The starting design is a nanobody set against YazB, an uncharacterized HTH-type transcriptional regulator from Bacillus subtilis.

Target sequence: MEAEIWGRRIRAFRKLKGYTQEGFAKALGISVSILGEIERGNRLPSAAIIQDAADVLNISADELAPPEK

Starting nanobody: EVQLVESGGGLVQPGGSLRLSCAASGFDIGERAMYWVRQAPGKGLEWVATIGAGEGTPYYVDSVKGRFTISRDNAKKSLYLQMNSLRAEDTAVYYCARLGRNSSGSSYSIFGLGYRGQGTLVTVSS

Computed backbone of the complex, before any changes:
């Protein structure tokens, strides 16, 4: 399930960079509920959210992306 | 090429209102998080408001909550900041901004915002 892999990676990088879930949601301009769904793997992040998340985290989208199998 | 052009600033009395506009080109304004930041005379940049991609959730710095509203019109490729109940401390140059490819050396107030316009001056004075 792609959403679960994306969610785990987004949460891991957010925590590594020192963001609370609320603070990261604020930086992205999305609700805490939507971010929570993404991190738990219940919602696939859009391409827009992926790009903005990478920019907020100061990493490339490739670095954020799950490795291919 | 990404361009952002702010407008709508001016001189206004305390308690007054202004609506700032930001014309965006070179990208789809609905597909990126957008920001308003401001710089008061002699001060650093201060984050004011954020609206995320898509429907987006607005966020505001505490000092402007209830007075300012960020919004976006994707068809007009424009970002707006409605400022009500203005106070002297709101005097600043206001910039709209978008995150860019990260070179932490851009505008480094919040997240190294990569693109911003020239700004529009808002002066709140009697």
């Amino acid at each position: 399930m792609e959403a679960e892999i994306w969610g785990r990676r987004i949460r891991a990088f957010r925590k590594l960079k020192g963001y609370t879930q609320e603070g990261f949601a604020k930086a992205l301009g999305i609700s805490v509920s939507i971010l929570g769904e993404i991190e738990r793997g219940n919602r696939l992040p859009s391409a827009a959210i992926i790009q903005d998340a990478a920019d907020v985290l100061n990493i490339s989208a490739d670095e954020l992306a799950p490795p291919e199998k | 090429e990404v361009q952002l052009v702010e407008s709508g600033g001016g001189l206004v009395q305390p308690g007054g209102s202004l609506r700032l506009s930001c014309a965006a080109s070179g990208f789809d304004i609905g597909e990126r998080a957008m920001y308003w930041v401001r710089q008061a005379p002699g001060k650093g940049l201060e984050w004011v408001a954020t609206i995320g991609a898509g429907e987006g959730t607005p966020y505001y710095v505490d000092s402007v909550k209830g007075r300012f509203t960020i919004s976006r019109d994707n068809a007009k490729k424009s970002l707006y900041l409605q400022m009500n109940s203005l106070r002297a401390e709101d005097t600043a140059v206001y910039y709209c901004a978008r995150l860019g490819r990260n070179s932490s050396g851009s505008s480094y107030s919040i997240f190294g915002l990569g693109y911003r316009g020239q700004g529009t001056l808002v002066t709140v004075s009697s």

All structures and binding outcomes here are computed predictions, not measurements. Numbering is sequential along each chain rather than by an antibody scheme, and residues are the binder's unless marked as the target's.

In CDR1, R32 forms salt bridges with target D52 and D55, the A33 backbone hydrogen-bonds to target D52, and Y35 bonds to the backbone of target A27. In CDR2, G52, T57 and Y59 line the target's G29–S31 loop, while framework W47 rests on target K26. From CDR3, L99 meets target D55 and V56, N102 bonds to target N58, and F111 covers target A27.

Is the G52V version predicted to be a better binder than the starting design?

Result: No, it is modelled as a far poorer binder and is dropped. G52 makes a backbone-to-backbone hydrogen bond with target G29; with valine, the nanobody cannot be placed reliably. A branched side chain probably does not fit so close to the loop.

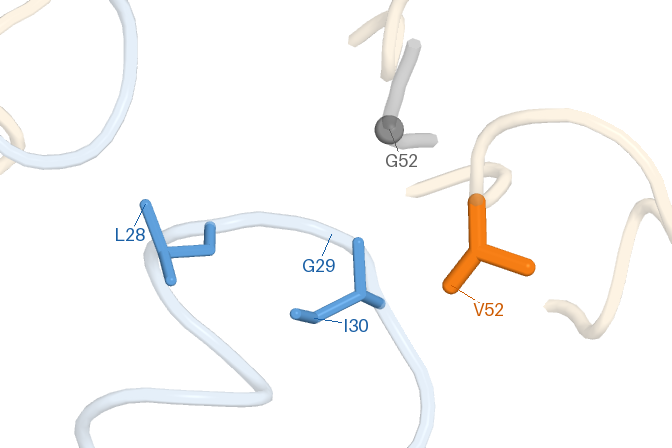
G52V beside target L28, G29 and I30, with the old side chain gray, the new one orange and target residues blue. In every panel, a dashed line is a polar contact in that particular model; the discussion ignores those that don't recur across predictions.

Is the T57E+L99P variant expected to bind less or more avidly than the starting design?

Result: Far more avidly, by prediction, making it the best design so far. E57 keeps the backbone bond to target G29 but loses threonine's bond to target S31, and P99 only grazes the helix that leucine leaned on. T50 gains a bond to the target's K26 backbone, Y35 and R101 settle against target A27 and I59 respectively, and G52 loses its bond. Proline may reshape CDR3, but neither mutation is tested alone.

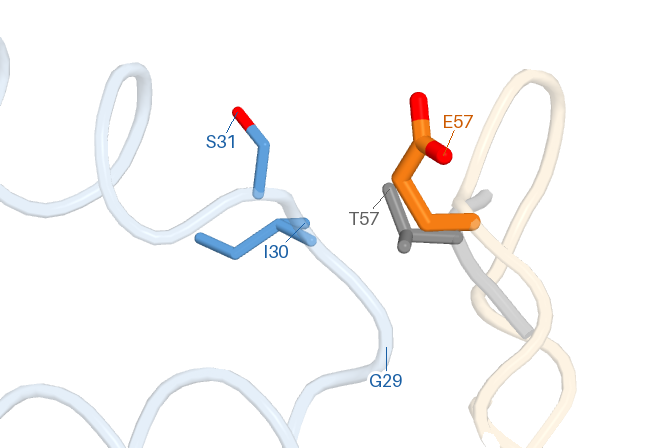
T57E beside target G29, I30 and S31.

Does N102R give better predicted affinity than the best design so far has?

Result: Yes, computed affinity is better, and the mutation is kept. N102 by now only brushes target N58. Arginine lies against that residue, bonds to it through its own backbone, and hydrogen-bonds to the target's D55 backbone. R101 also gains a bond to target N58. Arginine's reach and charge plausibly suit the carbonyls at this helix end.

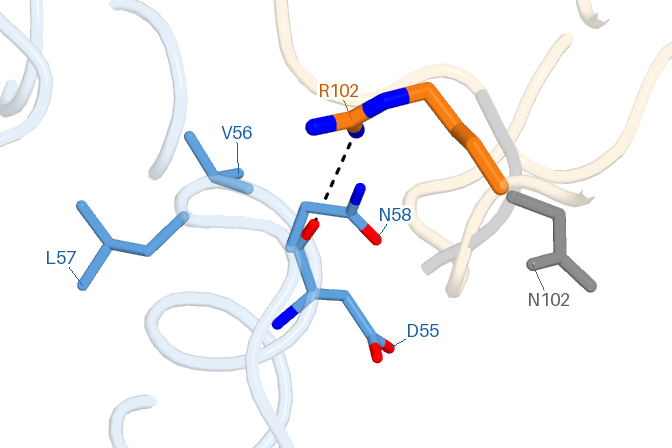
N102R beside target D55 through N58.

Does L113A reduce the binder's predicted affinity?

Result: No, it seems steady, and the mutation is not kept. Neither side chain at this CDR3 position engages the target consistently. Elsewhere, new contacts with target L28 and V56 may offset losses at target K26, G29 and I30.

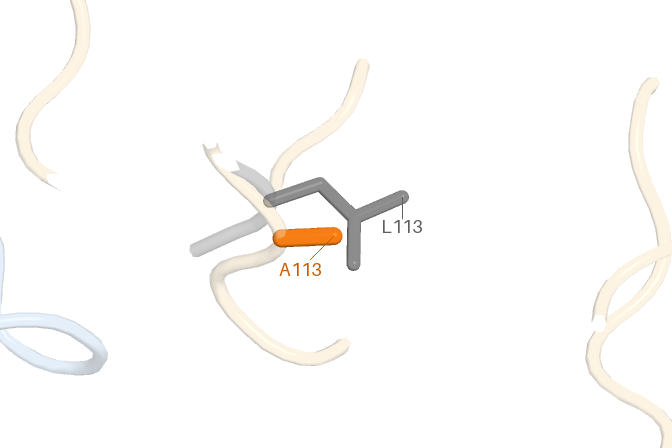
L113A, with no target residue near enough to draw.

Would S103P count as an affinity-maturing mutation in the predictions?

Result: No, modelled affinity stays flat, so serine remains. It has no lasting contact, and proline only skims target N58. Small gains, including an I110 backbone bond to target Y19, come with W47 leaving target K26.

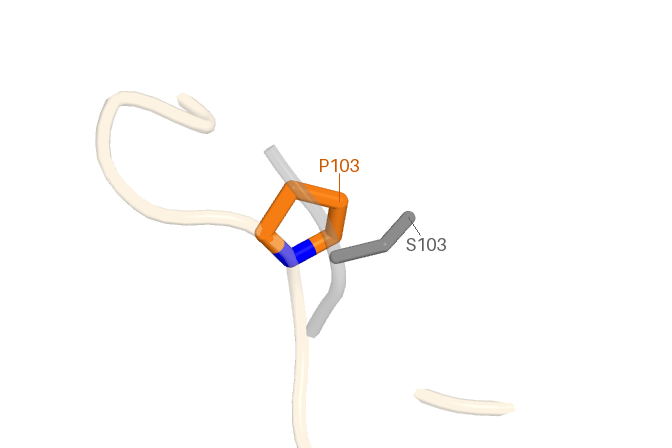
S103P, with no target residue in drawing range.

What happens to predicted affinity when S109L+L113A is introduced?

Result: It holds steady, and the pair is set aside. Neither CDR3 position holds onto the target before or after, and new contacts from A33 and P99 to target L28 and V56 bring no evident benefit.

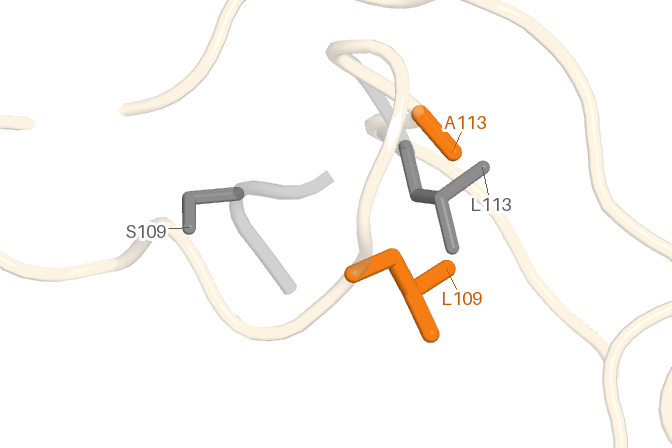
S109L+L113A, with the old binder laid onto the new pose and no target residue close enough to show.

Is the Y35V version expected to bind better than the best design so far?

Result: No, it is predicted to bind far more poorly, so Y35 stays. Tyrosine lies against target A27 and hydrogen-bonds to its backbone, whereas the variant has no dependable pose. Short and without a hydroxyl, valine probably cannot do either job.

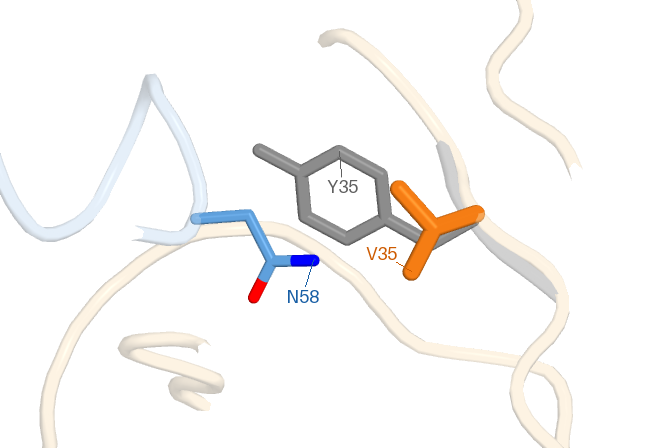
Y35V with target N58, the old binder laid onto the new pose.

Is E57T+P58I+S103P+S107L modelled to bind less or more avidly than the best design so far?

Result: More avidly in the model, and all four mutations carry forward. Restored T57 regains its bond to the target's S31 backbone. Positions 58 and 107 make no consistent contact, and P103 just reaches target N58. The regained bond or altered loop shapes may help, but this trial cannot separate them.

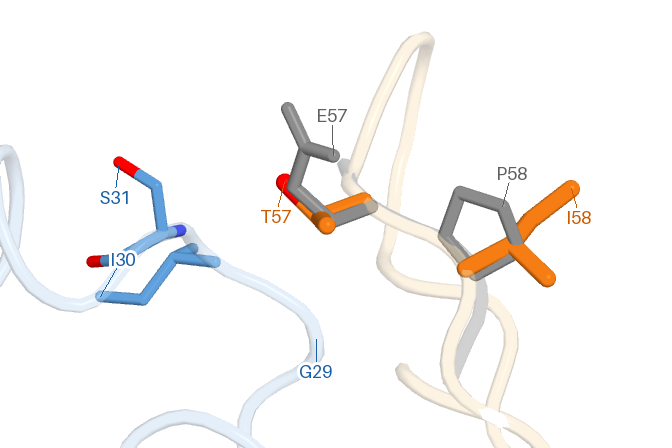
E57T+P58I beside target G29, I30 and S31.

Does T57Y+R102N give better computed affinity than the best design so far?

Result: No, it is about equal, and neither mutation is kept. Y57 retains the backbone bond to target G29 and leans on target S31 instead of bonding to it. N102 gives up arginine's bonds to the backbone of target D55 and V56. New contacts from R101, L107 and I110 may compensate.

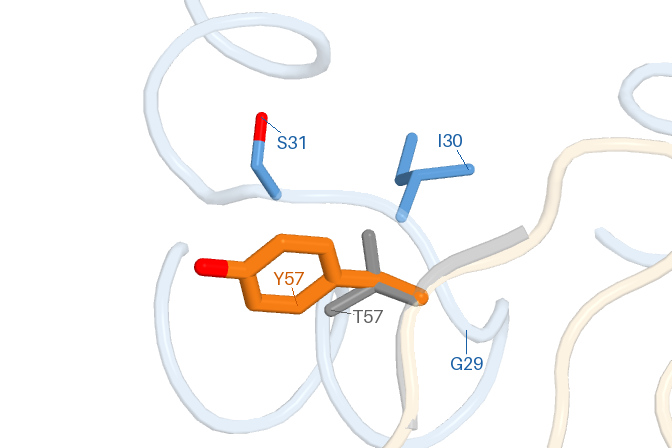
T57Y beside target G29, I30 and S31.

Does R32N+R101L reduce modelled affinity for the target?

Result: Yes, it seems to decrease sharply, and both arginines stay. N32 replaces the salt bridges to target D52 and D55 with a hydrogen bond to the former. L101 still touches target N58 and I59 but loses its hydrogen bond, and neighbouring R102 loses its bonds too. Removing positive charge beside an acidic patch is a likely cause, though each mutation's share is unknown.

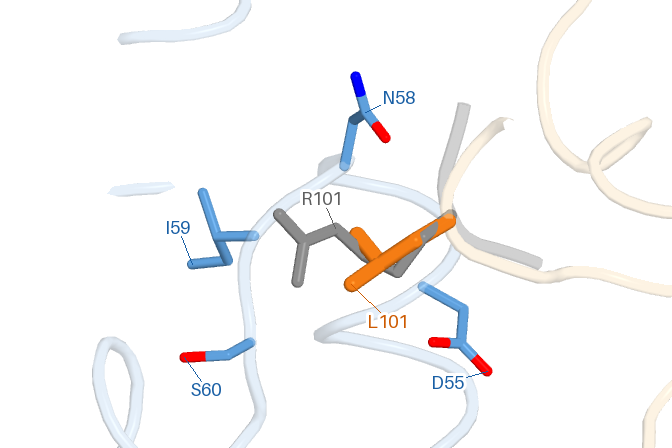
R101L beside target D55, N58, I59 and S60.

Would A33Y+G52S+Y59D+R102T be expected to mature affinity?

Result: No, it greatly erodes predicted affinity and is discarded. No trustworthy pose emerges. Positions 33 and 52 grow bulkier close to the target, position 59 loses a ring spanning target A25, K26, G29 and I30, and position 102 loses its reach. Any of these could contribute.

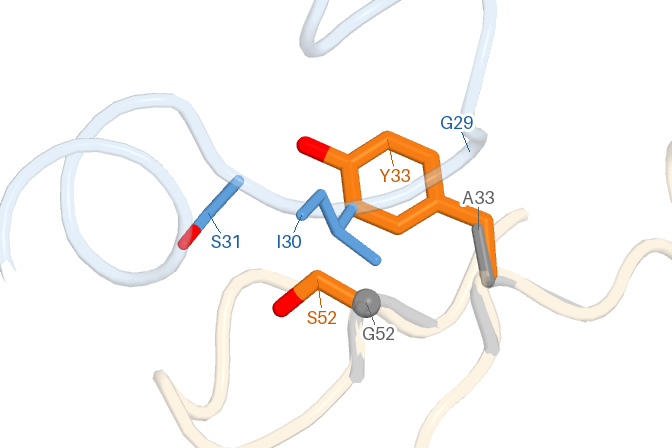
A33Y+G52S near target G29, I30 and S31, with the old binder laid onto the new pose.

What happens to computed affinity with T57Y+I110G?

Result: It holds steady, leaving the best design so far unchanged. Y57 loses threonine's bond to target S31 but preserves the backbone pairing with target G29. G110 trades isoleucine's contact with target G23 for a backbone bond to target Y19, perhaps an even exchange.

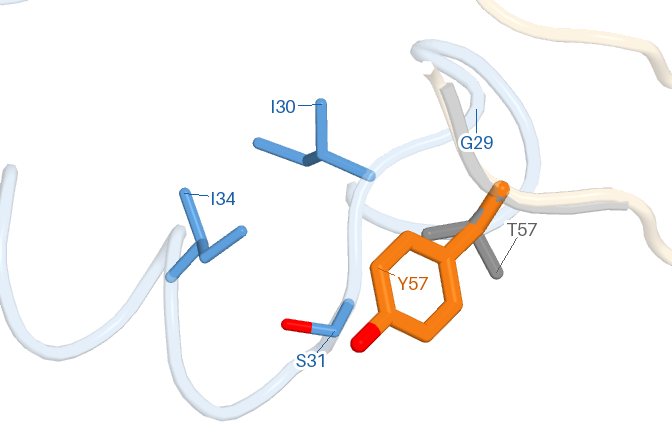
T57Y beside target G29, I30, S31 and I34.

Is the I29F+T57G version predicted to outdo the best design so far as a binder?

Result: No, they are modelled as on par, and the pair is not adopted. Position 29 stays off the interface. G57 loses contact with target I30 and S31 yet keeps the bond to target G29, which needs no side chain. New salt bridges, E55 to target R43 and R98 to target D55, yield no net gain.

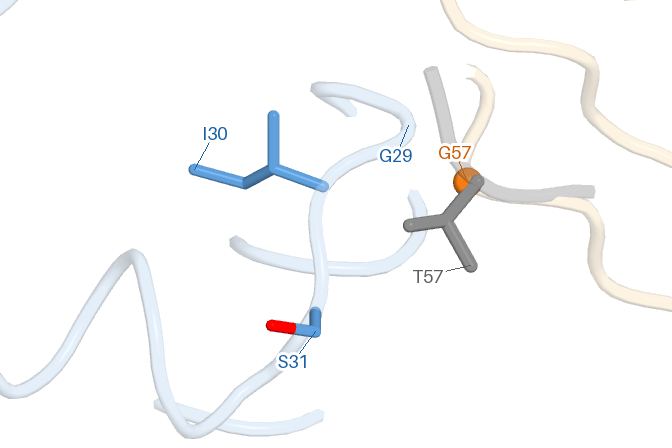
T57G beside target G29, I30 and S31.

Should T57G+P103S bind less or more avidly than the best design so far?

Result: Equally avidly, by prediction, so T57 and P103 remain. Glycine again keeps the backbone bond to target G29, and serine, like proline, merely grazes target N58. Neither original side chain appears essential.

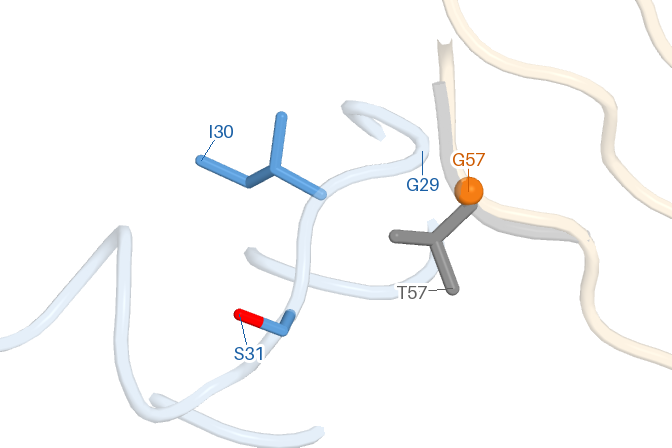
T57G against the target's G29–S31 loop.

Does R32N+R98K give better predicted affinity than the best design so far?

Result: No, computed affinity is poorer, and the pair is dropped. N32 again keeps only a hydrogen bond to target D52, and K98 loses arginine's faint touch on target D55. The missing R32 salt bridges are the likelier cause, although that mutation is not isolated.

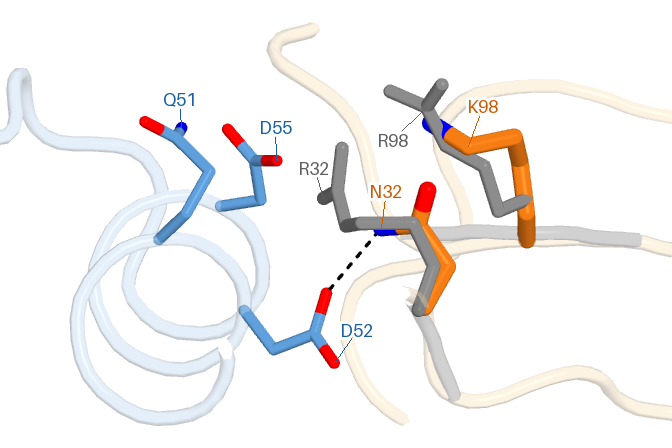
R32N+R98K beside target Q51, D52 and D55.

Does R102N+I110G reduce the binder's expected affinity?

Result: Yes, it seems to decrease, and neither mutation is kept. N102 loses the bonds to the backbone of target D55 and V56, and R101 loses its bond to target N58. G110 gives up firm contact with target G23, this time without bonding to target Y19. Each mutation is tolerated alongside T57Y, so their cost appears to depend on context.

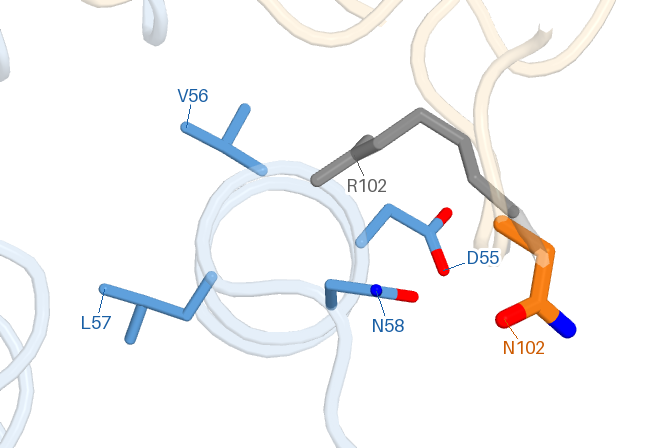
R102N beside target D55 through N58.

The best design overall comes from the eighth trial and carries P58I+L99P+N102R+S103P+S107L. It is predicted to bind far better than the start, with a confidently modelled interface.

Final nanobody: EVQLVESGGGLVQPGGSLRLSCAASGFDIGERAMYWVRQAPGKGLEWVATIGAGEGTIYYVDSVKGRFTISRDNAKKSLYLQMNSLRAEDTAVYYCARPGRRPSGSLYSIFGLGYRGQGTLVTVSS

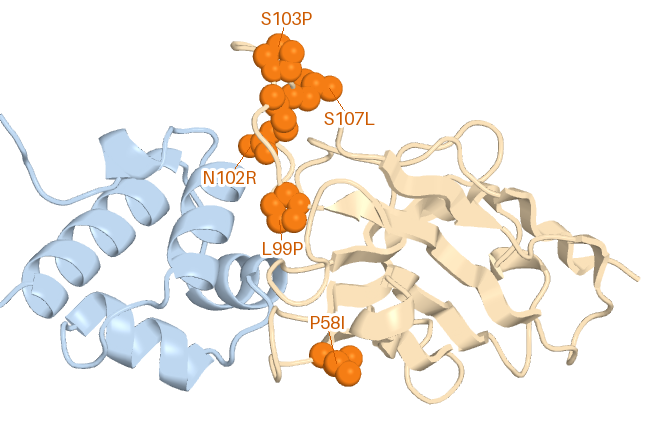
The final complex, with the target pale blue, the binder pale orange and side chains that differ from the start as orange spheres.

The predictions favor positive, hydrogen-bonding side chains around the target's acidic helix and the loop after it: R32 for target D52 and D55, R101 for target N58 and I59, and R102 for the backbone of target D55 and V56. They also favor Y35 at target A27, and the best design keeps aromatic W47, Y59 and F111 around target A25–I30. P99 accompanies the largest gain, though it shares that trial with another mutation.

Position 57 seems to need mainly its backbone bond to target G29, which threonine, glutamate, tyrosine and glycine all supply, while positions 103, 109 and 113 appear tolerant of the changes tried. The predictions argue against putting valine in place of G52 or Y35, and against stripping the arginines that face the acidic patch.